# Designing a minibinder against a VOC domain-containing protein

Our target is a VOC domain-containing protein from Eggerthellaceae.

Here is its sequence: MAAPCVEHVAVRVRDFEAALAFFTDVMGMEITLADPASGESPLNQAWVGGIQLQRDEAGSGDYSGDVSHIGLVADDVDALLEAVYAQRGVKQAEGKPRNWFVTPFGLTIEVNGRQ

And here is the minibinder we start from: SRKEKVIDALKEFPEIKSVDEKALEKSDHLIAFLRKLKDGEYIYASYKVEEFEDGSVKVEIKSRFRIKN

In silico complex, binder last:
Amino acid sequence: MAAPCVEHVAVRVRDFEAALAFFTDVMGMEITLADPASGESPLNQAWVGGIQLQRDEAGSGDYSGDVSHIGLVADDVDALLEAVYAQRGVKQAEGKPRNWFVTPFGLTIEVNGRQ
Amino acid sequence: SRKEKVIDALKEFPEIKSVDEKALEKSDHLIAFLRKLKDGEYIYASYKVEEFEDGSVKVEIKSRFRIKN
């Protein structure tokens, strides 16, 4: 019997389209599951790897609480960071190395090499 | 209005069946539903919205993706 593992972390985002596009189009991550179940309507949730994005347009958009960041792994960190920093609104996290960035929607991400 | 310009630009993509109304006004990114493949499988696409200094708007498709539910 295996111990539990992290399957995902849910993040509410004010601009769902921009957030999803950042992870799919800039970071190249794959959508593994999404809602709506019935099709034809706008998506309200999407899973990109272990991150579940939830549309919450009335939310604060403030991620500066006790959950400090999300850590990701990538095969080619330098190439990923080049694409990330080319996007308007991305900035290096204050007081952190370049592999720590803040997305245009305010989420702090740390990227390290796989393995 | 920006929404109207985006709607006009989206006429280049007649396959779009629906998109979030608030995103048309607020976002530089769009996620649109295109079609149903079969039970539980849907095609969506992502688009980038760019506004130029002359006030014109361009919409570029970035990716198409399948949703399996």
């Amino acid at each position: 019997m295996a111990a539990p593992c992290v399957e995902h972390v849910a993040v509410r985002v004010r601009d769902f389209e921009a957030a999803l596009a950042f992870f799919t189009d800039v970071m190249g991550m794959e959508i593994t599951l999404a809602d709506p179940a019935s099709g034809e309507s706008p998506l309200n949730q999407a899973w990109v790897g272990g991150i579940q994005l939830q549309r919450d347009e009335a939310g604060s958009g403030d991620y500066s609480g006790d959950v400090s960041h999300i850590g990701l792994v990538a095969d080619d960190v330098d190439a990923l960071l080049e694409a990330v920093y080319a996007q308007r609104g991305v900035k290096q996290a204050e007081g952190k190395p370049r592999n720590w960035f803040v997305t245009p929607f305010g989420l702090t991400i740390e990227v390290n090499g796989r393995q | 209005s920006r929404k109207e310009k985006v709607i006009d630009a989206l006429k280049e993509f007649p396959e779009i069946k629906s998109v979030d109304e608030k995103a048309l006004e607020k976002s530089d990114h769009l996620i649109a539903f295109l079609r149903k493949l079969k039970d539980g499988e849907y095609i969506y696409a992502s688009y980038k919205v760019e506004e130029f200094e002359d006030g014109s708007v361009k919409v570029e498709i970035k990716s198409r993706f399948r949703i399996k539910n």

Every structure we discuss is predicted, and every verdict on binding is drawn from those predictions, with nothing measured.

## Trial 1: Positions 22 and 62

We begin by giving the binder glutamine in place of Lys22 and isoleucine in place of Lys62. The pair is predicted to leave binding about the same. On helix 2, Gln22 trades a salt bridge with the target's Glu57 for a hydrogen bond and packing. On strand 3, Ile62 rests against the target's Asp25, which lysine only grazed. The starting design remains the parent, meaning the best design so far, on which the next trial builds.

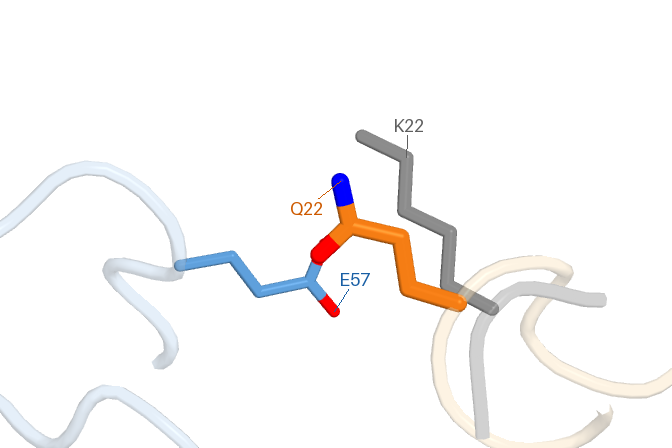
Glutamine (new, orange) in place of the binder's Lys22 (old, gray), with the target's Glu57 in blue. Throughout, dashed lines are the polar contacts of just the one model drawn; only those that persist from model to model count as bonds in the text.

## Trial 2: Positions 33 and 67

Next comes glycine in place of Phe33, with tyrosine in place of Ile67. This is predicted to impair binding. In the parent, Phe33 on strand 1 lies against the target's Glu40, and Ile67 on strand 3 against the target's Ala34. The variant cannot be placed reliably. Glycine may loosen the strand, or tyrosine may be too bulky, but we cannot tell which. We keep neither.

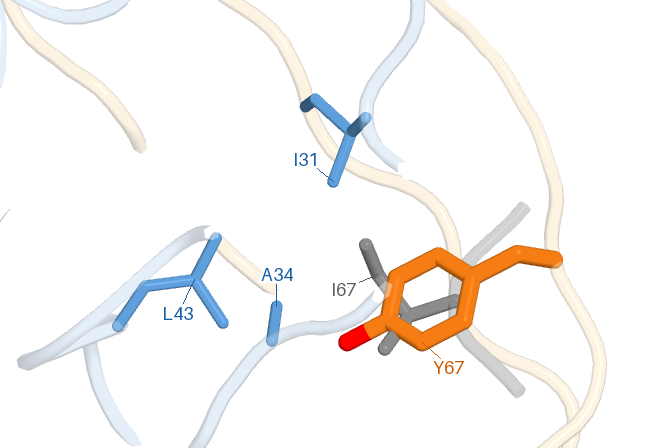
Tyrosine in place of Ile67, overlaid on the parent's pose, near the target's Ile31, Ala34 and Leu43.

## Trial 3: Positions 33 and 46

Now take tyrosine in place of Phe33 and threonine in place of Ser46. Together they are predicted to improve binding greatly. The ring at 33 shifts its contact from the target's Glu40 to Gly39, while Thr46 on strand 2 keeps serine's hydrogen bond to the target's Asp25. The binder's Ile31 also gains contact with the target's Phe16.

Threonine generally suits strands, so it may steady this one while preserving the hydroxyl, though we cannot credit either mutation alone. Both go into the new parent.

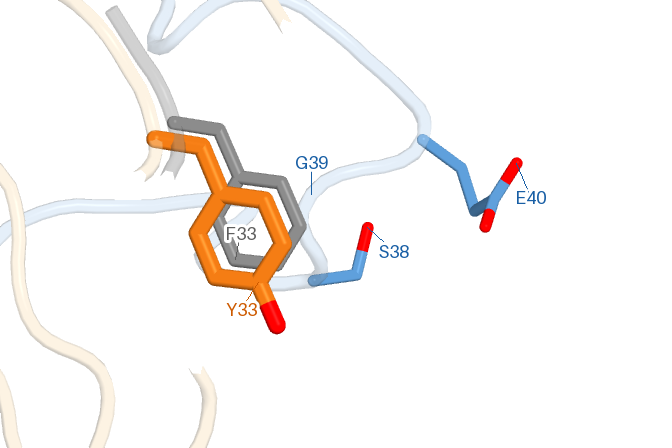
Tyrosine in place of Phe33, beside the target's Ser38, Gly39 and Glu40.

## Trial 4: Positions 29 and 42

What about phenylalanine in place of His29 and aspartate in place of Tyr42? The combination is predicted to be very harmful. His29, on strand 1, sits against the target's helical Glu17, Ala18 and Ala21, and Tyr42, on strand 2, covers the target's loop at Ala37 and Ser38. No dependable pose emerges for the variant. Perhaps another negative charge is unwelcome on so acidic a surface, or histidine's polarity is missed. The parent stays.

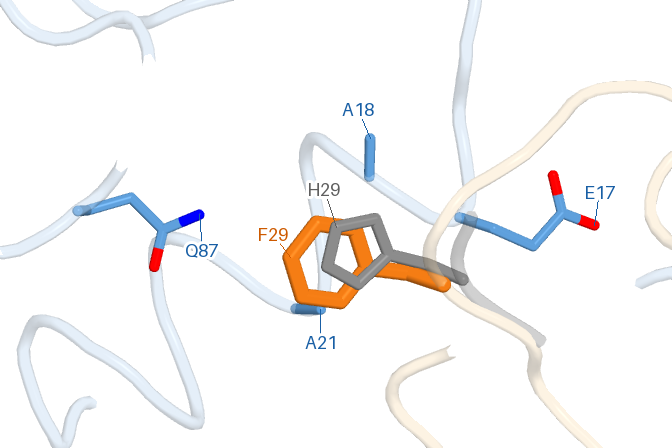
Phenylalanine in place of His29, with the target's Glu17, Ala18, Ala21 and Gln87.

## Trial 5: Positions 42 and 62

Here we have asparagine in place of Tyr42 and histidine in place of Lys62. These are predicted to impair binding severely, and both are dropped. Notice that each makes a new hydrogen bond, Asn42 to the backbone of the target's Ala37 and His62 to the target's Asp25. What disappears is the ring lying over the target's Ala37 and Ser38. That packing may be worth more than the polar contacts gained.

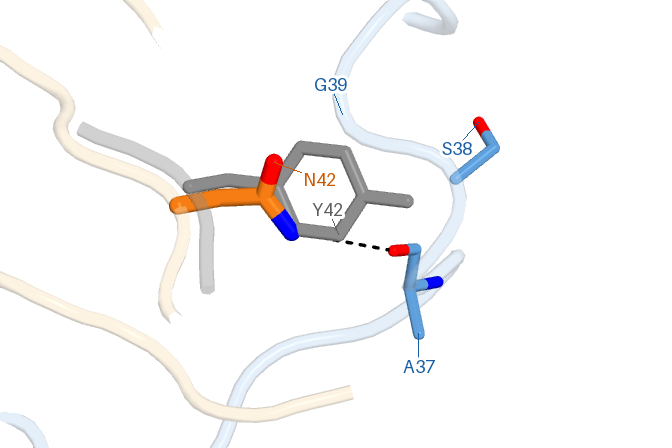
Asparagine in place of Tyr42, next to the target's Ala37, Ser38 and Gly39.

## Trial 6: Positions 28 and 33

This trial puts proline in place of Asp28 and phenylalanine in place of Tyr33. The prediction is that they are very harmful. In the parent, the loop residue Asp28 forms a salt bridge with the target's Arg88, and Tyr33 touches the target's Gly39. Proline removes that charge and restricts the backbone just before strand 1, which could matter, but the variant's placement is too uncertain to say. We keep the parent.

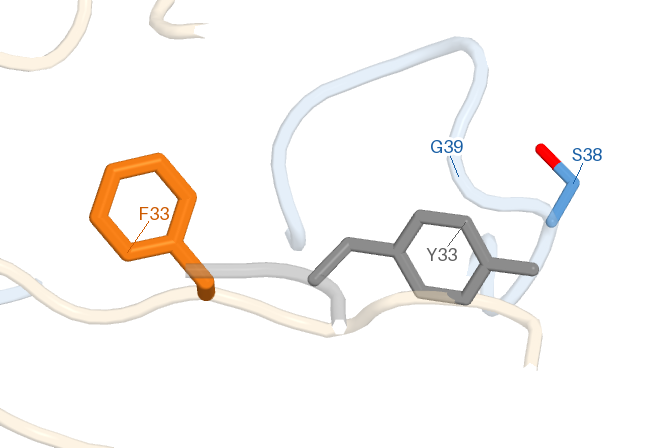
Phenylalanine in place of Tyr33, laid onto the parent's pose, by the target's Ser38 and Gly39.

## Trial 7: Positions 20 and 67

Consider asparagine in place of Asp20, along with valine in place of Ile67. This pair is predicted to be helpful. Asp20, in a binder loop, holds a negative charge close to the target's Glu17 and Glu57. Asparagine is similar in shape but neutral, and it hydrogen bonds to Glu17 while still leaning on the target's Pro42. Val67 keeps isoleucine's contacts with the target's Ala34 and Ala37. Relief of repulsion is a plausible reason, although it is not tested alone. We carry both forward.

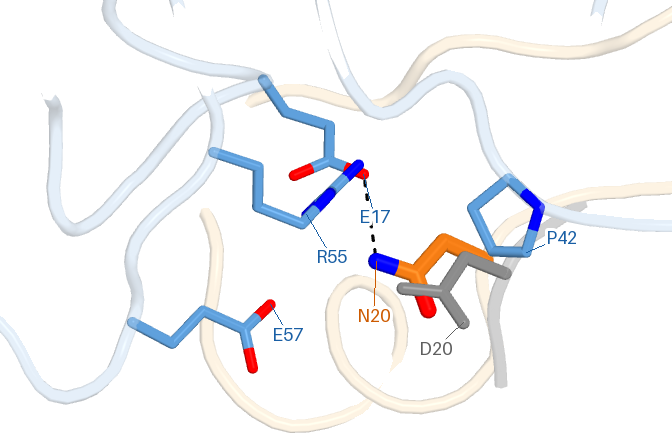
Asparagine in place of Asp20, among the target's Glu17, Pro42, Arg55 and Glu57.

## Trial 8: Positions 66 and 67

On strand 3 we now try valine in place of Arg66 and isoleucine in place of Val67. They are predicted to be harmless, with no real gain. Arg66 only brushes the target's Ile31, and Val66 makes no lasting contact. Ile67 retains the target's Ala34 and Ala37 and also reaches its Leu43. Either branched side chain seems acceptable at 67, and the parent is unchanged.

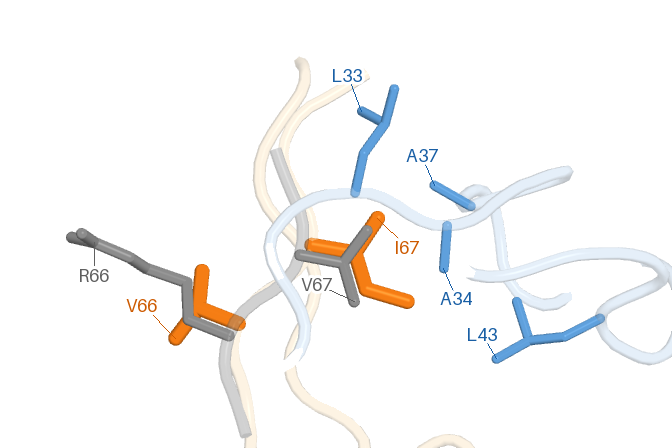
Isoleucine in place of Val67 and valine in place of Arg66, with the target's Leu33, Ala34, Ala37 and Leu43.

## Trial 9: Positions 31 and 46

Suppose the binder has tyrosine in place of Ile31 and arginine in place of Thr46. That is predicted to impair binding greatly. Tyr31 loses the target's Phe16, while reaching its Leu43 and hydrogen bonding to the backbone of its Ala21. Arg46 forms a salt bridge with the target's Asp25.

But the whole binder shifts, and its Asn20 and Ser27 lose their hydrogen bonds to the target's Glu17 and Asp15. The larger side chains may simply not fit the original arrangement. Neither is kept.

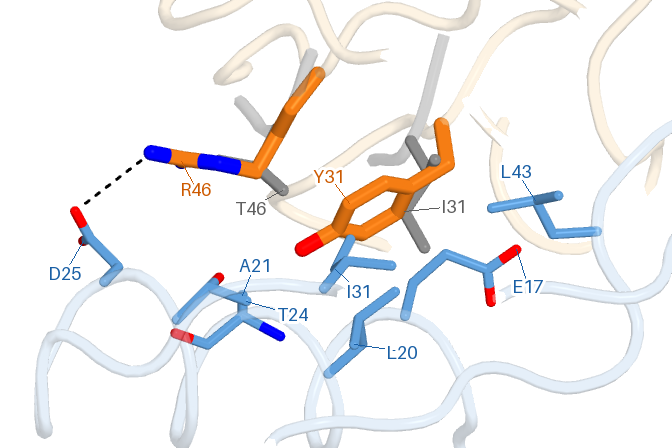
Tyrosine in place of the binder's Ile31 and arginine in place of Thr46, with target residues including Glu17, Leu20, Ala21, Asp25 and Leu43.

## Trial 10: Positions 31 and 48

We follow with phenylalanine in place of the binder's Ile31 and arginine in place of Lys48. These mutations are predicted to be very harmful, so the parent stands. Phe31 leaves the target's Phe16 and Glu17 and lies against the target's Leu20, Ile31 and Leu43. The binder's Tyr33, Tyr42 and Lys62 all lose packing. Since position 48 gives up only a faint touch on the target's Gln87, I suspect the ring's bulk, though we cannot separate the two.

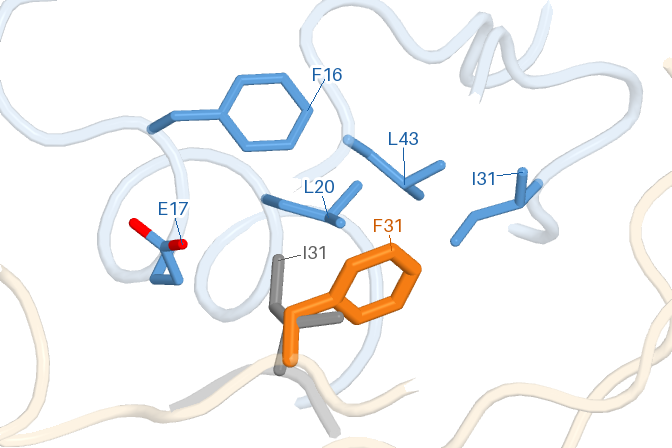
Phenylalanine in place of the binder's Ile31, with the target's Phe16, Glu17, Leu20, Ile31 and Leu43.

## Trial 11: Positions 20 and 66

Now it is phenylalanine in place of Asn20 and lysine in place of Arg66. Binding is predicted to be badly impaired, and we discard both. There is no trustworthy pose to inspect. We do know that phenylalanine's side chain cannot replace asparagine's hydrogen bond to the target's Glu17, and that Arg66 hardly meets the target. A large nonpolar ring at 20 is therefore the likelier cause.

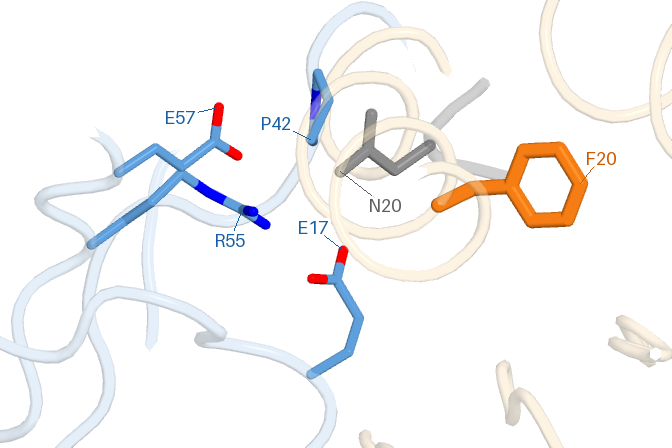
Phenylalanine in place of Asn20, superposed on the parent's pose, near the target's Glu17, Pro42, Arg55 and Glu57.

## Trial 12: Positions 6 and 26

Let's look at isoleucine in place of Val6, on helix 1, and asparagine in place of Lys26, on helix 2. The two are predicted to improve binding. Neither residue at 6 makes steady contact with the target, and position 26 goes from no steady contact to merely grazing the target's Asp15. The contacts do not explain the gain. This variant becomes the parent.

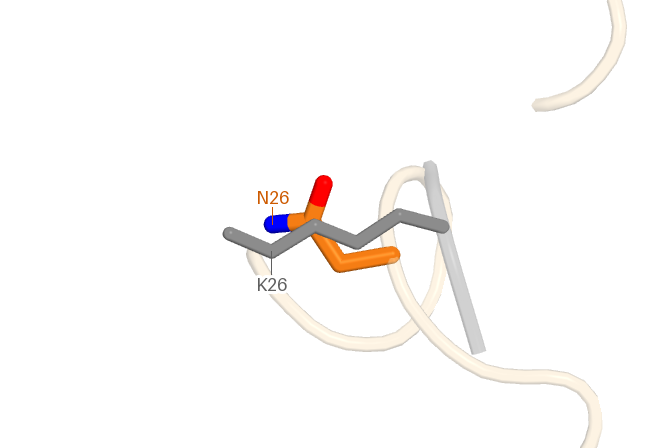
Asparagine in place of Lys26, with no target residue near enough to draw.

## Trial 13: Positions 20 and 33

Our next variant has methionine in place of Asn20 and phenylalanine in place of Tyr33. It is predicted to impair binding sharply. The parent uses these positions to reach the target's Glu17, Pro42 and Gly39, whereas the variant finds no convincing placement. Methionine is longer than asparagine and lacks its amide, which fits a preference for a small polar residue at 20, though the change at 33 may contribute. We stay with the parent.

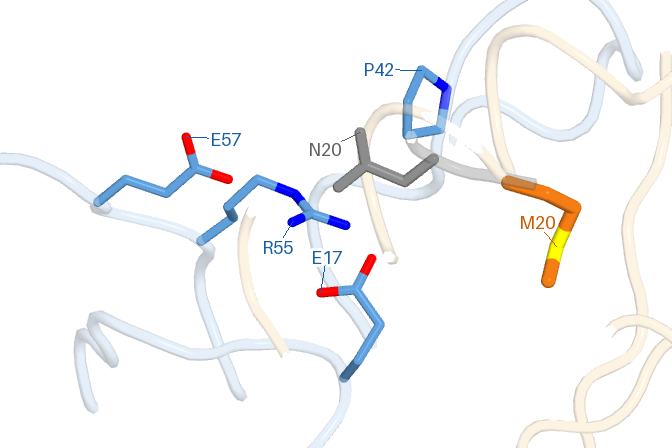
Methionine in place of Asn20, set onto the parent's pose, with the target's Glu17, Pro42, Arg55 and Glu57.

## Trial 14: Positions 18 and 46

What happens with valine in place of Ser18 and lysine in place of Thr46? They are predicted to be harmful, and neither goes forward. In its loop, Val18 exchanges a hydrogen bond to the backbone of the target's Gly39 for contact with the target's Ser41 and Pro42. Lys46 makes a salt bridge with the target's Asp25. Some packing is gained elsewhere, but the binder's Lys62 and Ser63 let go of Asp25, and Asn20 loses its hydrogen bond. Those losses may outweigh the new charge pair.

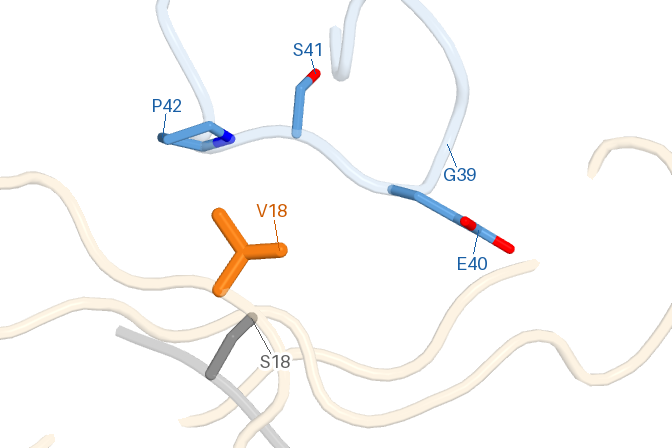
Valine in place of Ser18, alongside the target's Gly39, Glu40, Ser41 and Pro42.

## Trial 15: Positions 27 and 46

This time asparagine in place of Ser27 accompanies lysine in place of Thr46. The pair is predicted to be very harmful. Asn27 preserves the loop's hydrogen bond to the target's Asp15, and Lys46 meets the target's Leu20 and pairs with its Asp25. Yet the binder's Ser63 again loses its bond to Asp25, and its Ala23 comes away from the target's Glu17. Long positive side chains at 46 seem to disturb other contacts, although none is tested alone. The parent holds.

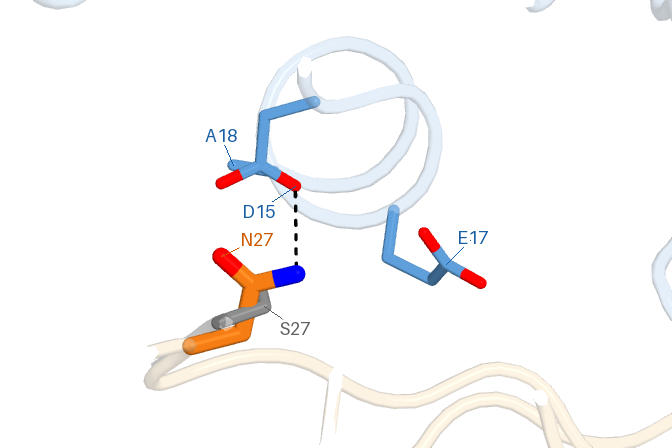
Asparagine in place of Ser27, near the target's Asp15, Glu17 and Ala18.

## Trial 16: Positions 18 and 65

Take alanine in place of Ser18 and arginine in place of Phe65. These are predicted to impair binding, so we set them aside. Ala18 loses the hydrogen bond to the target's Gly39 and only skims that loop. On strand 3, Arg65 keeps contact with the target's Ile31, bonds to the backbone of its Thr24 and forms a salt bridge with its Asp25, but abandons its Leu43. The binder's Tyr44 and Lys68 gain hydrogen bonds while Asn20 loses its own. The new polar contacts may not repay the lost bonds and hydrophobic packing.

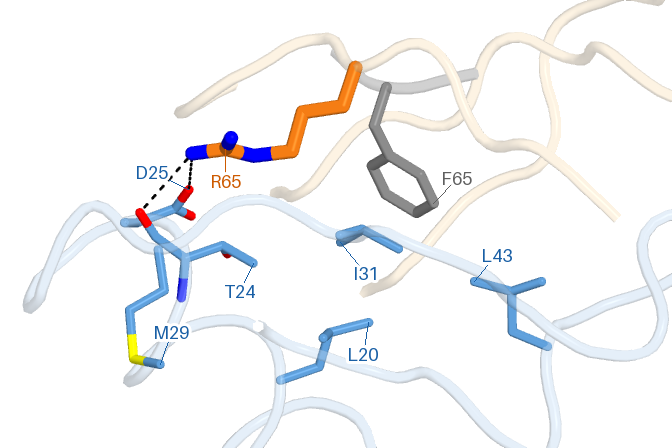
Arginine in place of Phe65, with target residues including Thr24, Asp25, Ile31 and Leu43.

## Trial 17: Positions 33 and 42

Here is phenylalanine in place of Tyr33, with histidine in place of Tyr42. The change is predicted to be roughly neutral, and the parent stays. Phe33 still rests on the target's Gly39. His42 covers the target's Ala37 and Ser38 and adds a hydrogen bond to the Ala37 backbone. A ring may be what counts at both positions, which suggests that the partner mutations matter more than the hydroxyl at 33 in trials 3, 6 and 13.

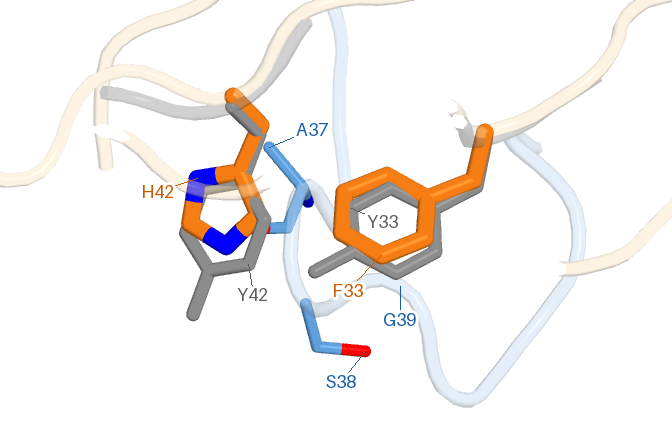
Histidine in place of Tyr42 and phenylalanine in place of Tyr33, beside the target's Ala37, Ser38 and Gly39.

## What this target wants from a binder

Our best design is the one from trial 12: SRKEKIIDALKEFPEIKSVNEKALENSDHLIAYLRKLKDGEYIYATYKVEEFEDGSVKVEIKSRFRVKN

It carries Ile6, Asn20, Asn26, Tyr33, Thr46 and Val67. Together these are predicted to improve binding greatly over the start, with a confidently modelled interface.

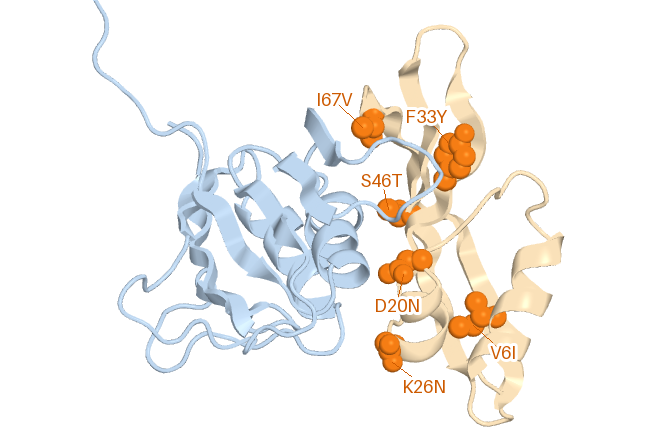
The final complex, with the target pale blue, the binder pale orange and the side chains that differ from the start as orange spheres.

So what should you take home? Along the target's helix, the predictions favor a close fit. The binder's His29 lies over Glu17, Ala18 and Ala21, and its Ile31 against Phe16, Glu17 and Leu20. For the target's acidic residues, they favor small, neutral hydrogen bond donors on the binder: Asn20 for Glu17, Ser27 for Asp15, and Thr46 and Ser63 for Asp25. The salt bridge from Lys22 to the target's Glu57 appears replaceable.

At the target's Ala37 to Gly39 loop, the predictions favor rings at binder positions 33 and 42, with Ser18 bonding to the backbone. The target's Ile31, Ala34 and Leu43 are met by nonpolar packing from the binder's Tyr44, Phe65 and valine or isoleucine at 67.

Because mutations come in pairs, the warnings are inferences. The predictions disfavor negative or bulky nonpolar residues at binder position 20, aromatic rings at 31, and losing the rings at 33, 42 or 65. They also disfavor long positive side chains at 46 or 65, even when these form a salt bridge with the target's Asp25.